Student: What is the target, and where does the binder sit?

Tutor: It is a STAS-like domain-containing protein from Clostridium. The site is mostly helical, with an adjoining strand and loop. All structures and binding effects here are predicted; none is measured.

Student: Here is the target sequence: MEIMISDILQSDSAVSVNQGDVVYKQLFSEINLIKSQNTKEDIIIHFDNITDLTTAFLNNSIAKLFLNFDQEYLLSHLKFQGFTNKTHINLLKLSLSNAIIFTQSKEVN

And here is the starting minibinder: MTEEDVKKLVLERGYPELVEYEKSIVLKYYIRKFLEAKRNGESISEVEKEYEELRRAVDKMVEEN

Predicted starting complex, target first:
Amino acid sequence: MEIMISDILQSDSAVSVNQGDVVYKQLFSEINLIKSQNTKEDIIIHFDNITDLTTAFLNNSIAKLFLNFDQEYLLSHLKFQGFTNKTHINLLKLSLSNAIIFTQSKEVN
Amino acid sequence: MTEEDVKKLVLERGYPELVEYEKSIVLKYYIRKFLEAKRNGESISEVEKEYEELRRAVDKMVEEN
């Protein structure tokens, strides 16, 4: 499964919490569909054509998935591509790392 | 600057330029674990190993050109 953030948003900017909600809702639906079909398909998320990116967007779109889906599943199947900006890669890695530690703390309890 | 220095600055001053640092749950978590290990006279190698495993897991999710 391949998903293009710029196509979902119809924009080259992924910066707001509201844009994050739009992407999250679509990812939530697609992941549930894949799991209901019992396929082991990867979900490849493309950041091609995104020129502006914020942690507000990333936390509310991508990191929020860790609240509703199993961490082992997401780590194994969720992949990210299409970056030309190292700063954007670092923002994504921060958002993912925060989500993992937060949910890992809950699961250990 | 050390992790402890940054933590002290944030707690004492509330500097807005450190807001991005304050949002790092990962950094706060590992600073706390490092400080606890040193306080108890324990090895920090297990904490370093946990951090390296986290970093590697995240790196595998993201393709870099």

How do they meet?

Tutor: The binder's third helix lies against target S97, N98 and I101. Its fourth helix and tail run past target K93 and L96 to the strand at F80. Each step makes one or two swaps in the template, the best design so far, and is compared with it.

Student: Is V58M expected to keep, gain or lose binding?

Tutor: It is likely to lose binding, so the template stays. Binder V58 rests against target K93 and L96. With methionine, the model cannot place the binder reliably, so the new contacts are unknown. The longer side chain may not fit.

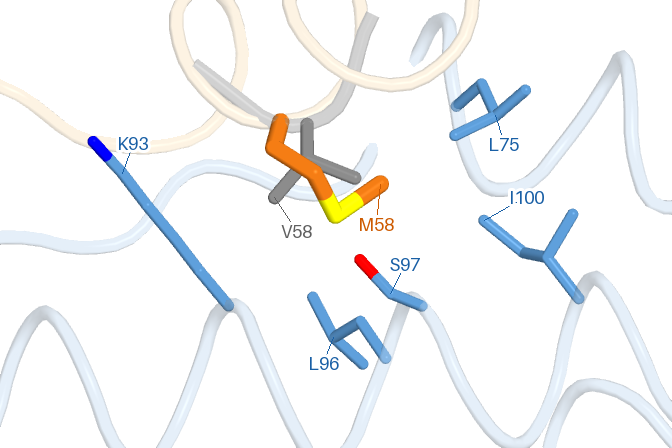
V58M near target K93, L96 and I100, with the old side chain gray, the new one orange and target residues blue. Only one of the repeated predictions is pictured each time, with dashes for its possible hydrogen bonds; some don't hold up in repeat predictions, and the text doesn't count them.

Student: Do Y30F and K60R undermine what the template does well?

Tutor: No, they are predicted to build on it, and both carry forward. Without its hydroxyl, binder residue 30 only grazes target I101, where tyrosine rested against it. Arginine, like lysine, just brushes target K79. Elsewhere, binder Y21 gains contact with target L94, which may help, but neither swap can be credited alone.

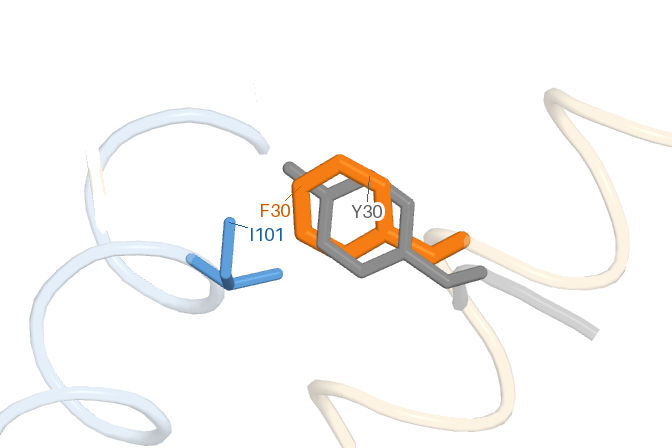
Y30F beside target I101.

Student: Do V58I and V62D help or hurt?

Tutor: They hurt badly in the prediction and are dropped. No dependable placement emerges. Binder V58 lay against target K93 and L96, and V62 among target F80, F83, L92 and K93. Burying a charge in that largely oily patch is plausibly costly, though the swap at 58 may contribute.

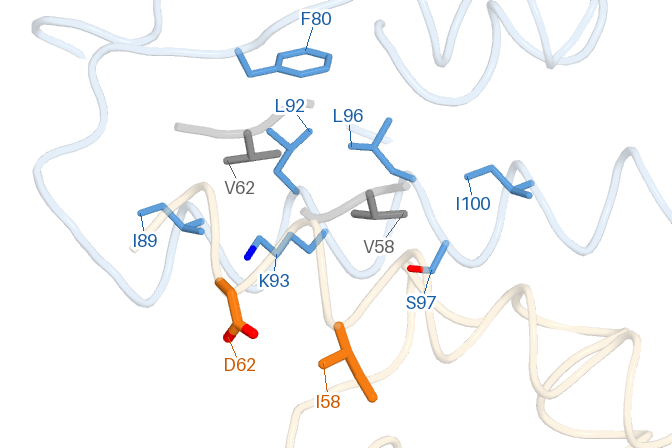
V62D and V58I, laid onto the earlier design's pose, near target F80, L92, K93 and L96.

Student: Would V58I with M61I bind better or worse than the template?

Tutor: Worse, by prediction, so neither stays. Binder I58 adds target S97 and I100 to valine's contacts. I61 keeps the backbone hydrogen bond to target F80 and still touches it and L75, but loses L78 and L96. Binder V62 also slips from target F80 and F83. Methionine's reach may suit this hollow better than a short, branched side chain.

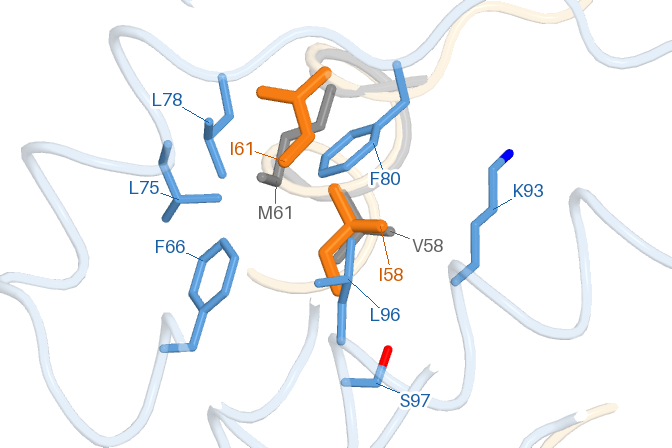
M61I and V58I among target L75, L78, F80, K93 and L96.

Student: Should V26T with Y51L be avoided?

Tutor: No, the pair boosts predicted binding and joins the template. Binder V26 touched target S97 and N98, with a backbone hydrogen bond to N98. Threonine keeps that bond, adds hydrogen bonds to the backbone of both residues and to N98's side chain, and touches target I101. Binder residue 51 has no lasting target contact either way. A hydroxyl on a valine-sized side chain seems well suited here, though the pair shares the credit.

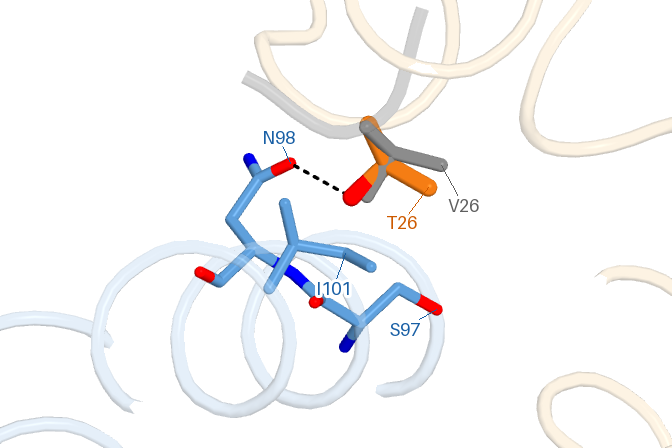
V26T beside target S97, N98 and I101.

Student: Is V58I alone expected to keep, gain or lose binding?

Tutor: It is likely to lose binding, and valine stays. Isoleucine again reaches target S97 and I100 as well as K93 and L96. However, binder E17, Y21 and L54 lose contact with target K93, L91 and S97, respectively. Together with the methionine result, this suggests that extra bulk at 58 unsettles the surrounding fit.

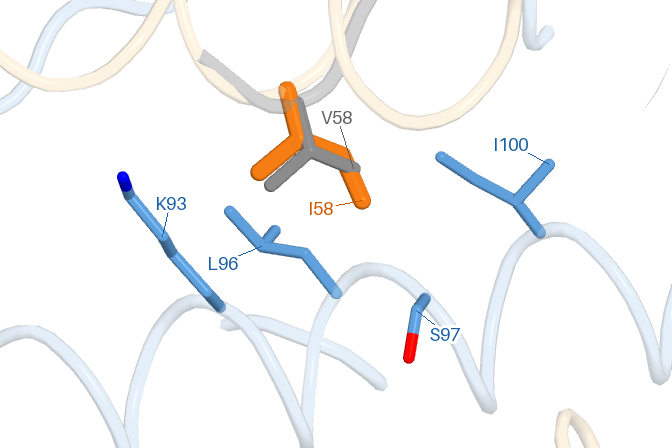
V58I against target K93, L96, S97 and I100.

Student: Do Y29L and D59Q undermine the template?

Tutor: Yes, in the model they do, and both are discarded. Leucine at 29 still meets target I101, as tyrosine did. At 59, the salt bridge to target K93 becomes a hydrogen bond from neutral glutamine, and binder M61 loses target L78. Giving up the charge pair is a plausible cost, but the smaller residue at 29 could matter too.

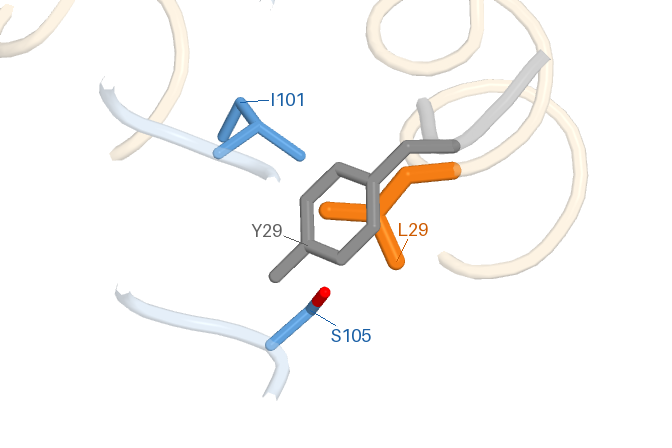
Y29L near target I101 and S105.

Student: Do I44V and V62I help or hurt?

Tutor: They are predicted to hurt, so the template is unchanged. Binder residue 44 has no stable contact with the target before or after. I62 keeps valine's contacts with target F83, L92 and K93 and adds L96. The contacts don't explain the loss; crowding at 62 or looser packing within the binder are possibilities.

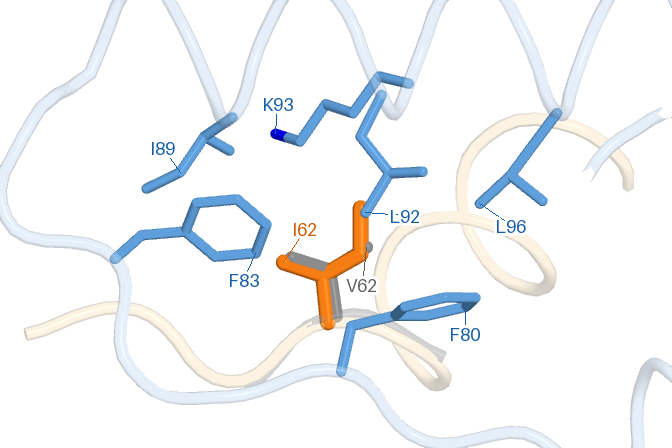
V62I among target F83, L92, K93 and L96.

Student: Would E17F with R60T bind better or worse?

Tutor: Worse, the model says, and neither is kept. Binder E17 touches target N90 and K93 and forms a salt bridge with the lysine. Phenylalanine touches both and adds target L94, but cannot pair with a charge. Residue 60 still only skims target K79, while binder Y21 loses target L91. The added oily contact may not repay the lost bridge.

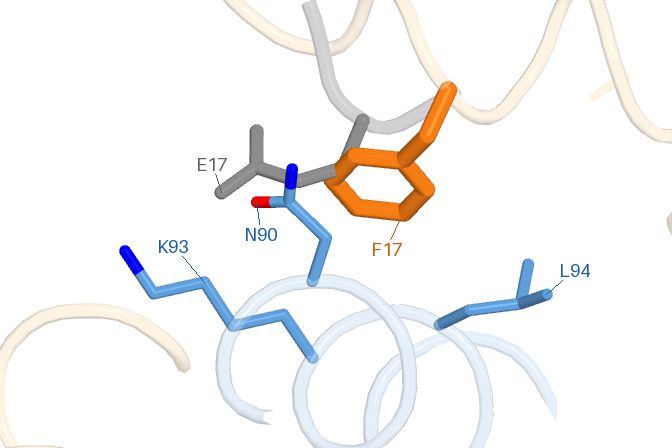
E17F beside target N90, K93 and L94.

Student: Should E63Q be avoided?

Tutor: Yes, predicted binding drops, so glutamate stays. Both residues make the backbone hydrogen bond to target F80 and lean on target Q81, so local contacts give no explanation. Farther away, binder E17 loses its hold on target K93. The negative charge may help near the target's lysines, but that is an inference.

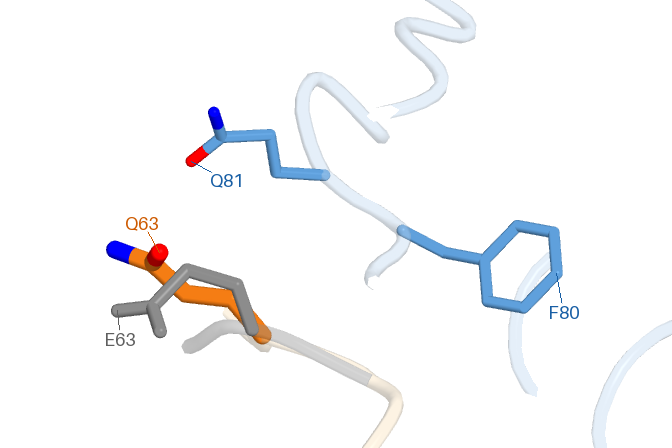
E63Q beside target F80 and Q81.

Student: Are I25P and T26V expected to keep, gain or lose binding?

Tutor: They are likely to lose binding and are left behind. Proline touches target N98, as isoleucine did. Valine at 26 retains its backbone hydrogen bond to N98 but lacks threonine's additional bonds to target S97 and N98. That fits the idea that the hydroxyl matters, although proline may also alter the start of the binder's helix.

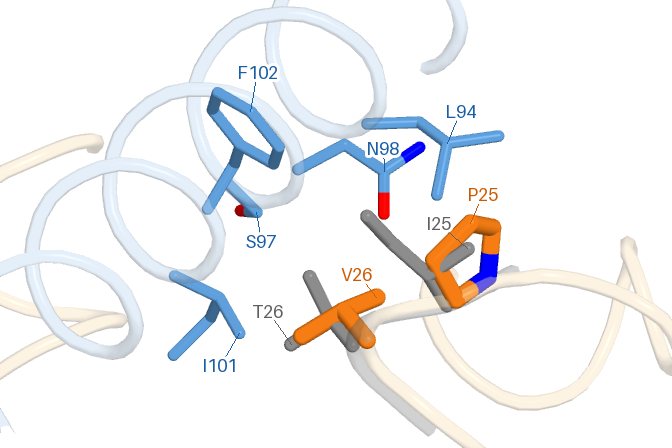
T26V and I25P near target S97, N98 and I101.

Student: Do E20L and L54F undermine the template?

Tutor: Yes, they weaken predicted binding, and neither carries forward. Binder residue 20 loses its faint contact with target N90. F54 meets the same target residues as leucine: S97, I100 and I101. Yet binder E17 and Y21 lose target K93 and L91, so the bulkier ring may shift how the binder sits. The pair leaves the blame uncertain.

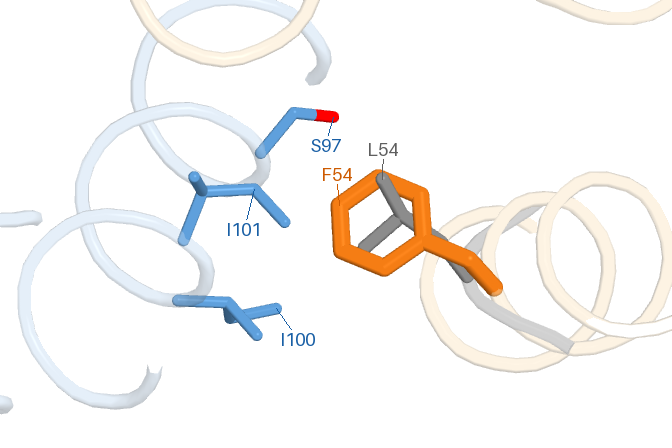
L54F against target S97, I100 and I101.

Student: Does F30V help or hurt?

Tutor: It hurts greatly in the prediction, so phenylalanine stays. Binder F30 only grazes target I101, valine makes no lasting contact, and binder E17 loses target K93. Such small changes hardly explain so large a drop. Perhaps the ring supports the binder's own fold, holding its helices in position.

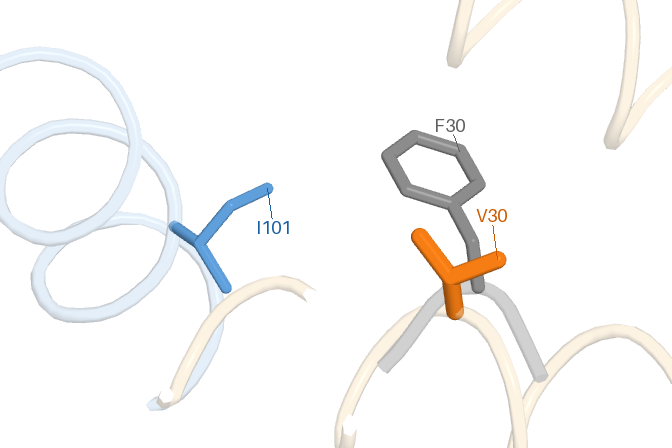
F30V near target I101.

Student: Would L54Y bind better or worse?

Tutor: Far worse, by prediction, and leucine is retained. Tyrosine keeps contact with target S97 and gains a hydrogen bond to it, but loses target I100 and I101. The new bond seems a poor exchange for covering two oily side chains. Both variants with a ring at 54 fare worse, which suggests leucine is the better size and shape.

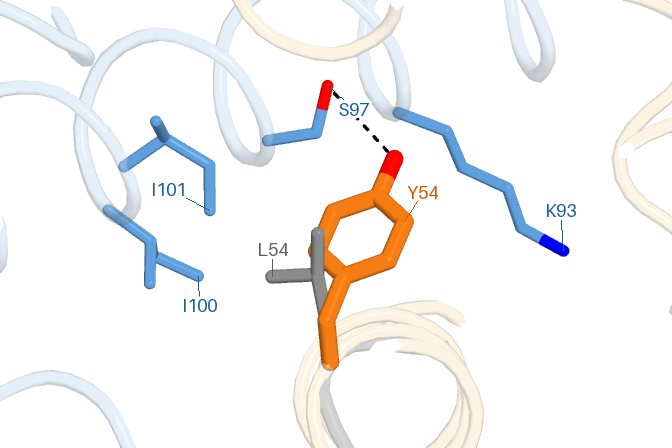
L54Y near target S97, I100 and I101.

Student: Should Y15M be avoided?

Tutor: No, it raises predicted binding and enters the template. Binder Y15, in a loop, hydrogen-bonds to target S97, whereas methionine merely brushes it. Binder E17 gains contact with target L94, while binder R60 comes close to the like-charged target K79. The contacts give no clear reason for the gain, though a flexible side chain may let the neighboring residues settle better.

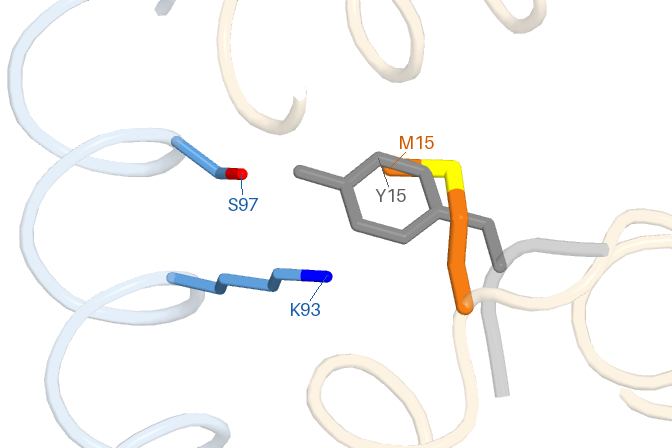
Y15M near target K93 and S97.

Student: Are K23G and E50H expected to keep, gain or lose binding?

Tutor: They are likely to gain binding, and both are kept. In this template, binder loop residue 23 has no persistent target contact as lysine or glycine. At 50, glutamate only skimmed target Q104, while histidine hydrogen-bonds to it. That bond may secure the edge of the site, though glycine could also help by easing the loop's turn.

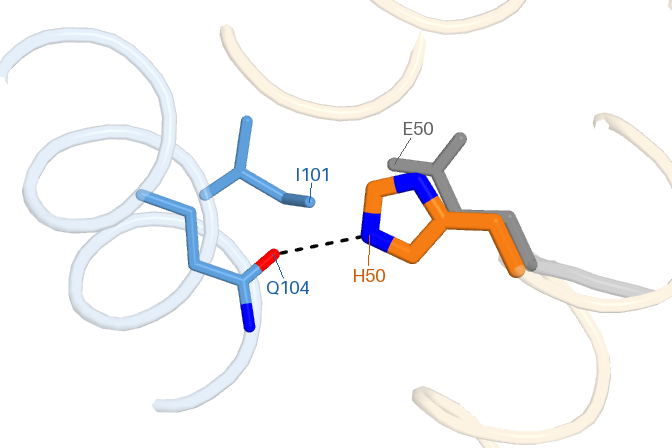
E50H near target I101 and Q104.

Student: Which design comes out best overall?

Tutor: The one just reached, carrying Y15M, K23G, V26T, Y30F, E50H, Y51L and K60R. Its interface is modelled with confidence, and it is predicted to bind far better than the start.

Its sequence is: MTEEDVKKLVLERGMPELVEYEGSITLKYFIRKFLEAKRNGESISEVEKHLEELRRAVDRMVEEN

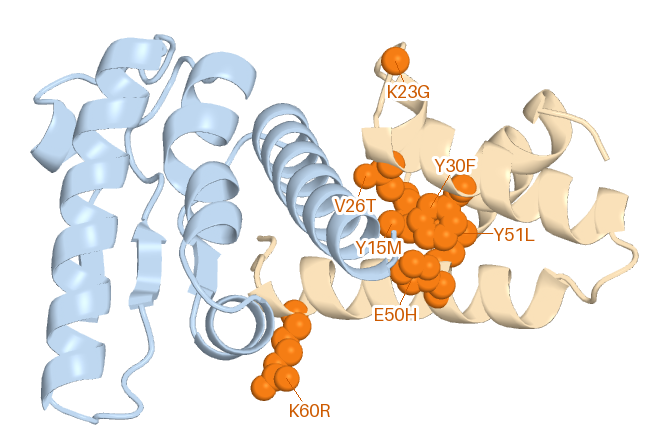
The whole final complex, with the target pale blue, the binder pale orange and side chains that differ from the start as orange spheres.

Student: So what does this target want from a binder?

Tutor: The predictions favor a snug, nonpolar center. On the binder, that means L54 against target I100 and I101, V58 against K93 and L96, M61 reaching L75, L78, F80 and L96, and V62 against L92 and K93. Binder Y21 covers target L91 and L94, and Y29 and F30 lie by target I101.

Around that center, they favor well-placed polar groups. Binder T26 bonds to target S97 and N98, H50 bonds to target Q104, and the backbones of M61 and E63 pair with target F80. Acidic residues suit binder positions 17, 59, 63 and 64, with D59 and E64 forming salt bridges to target K93. Flexible methionine is preferred to tyrosine at 15.

They disfavor extra bulk at binder position 58, tyrosine at 54, valine at 30 and glutamine at 63. With less certainty, since these swaps come in pairs, they also argue against phenylalanine at 54, isoleucine at 61, aspartate or isoleucine at 62, and removing the charge at 17 or 59. An added contact is not enough on its own: several variants touch more of the target at the swapped position and are still predicted to bind worse.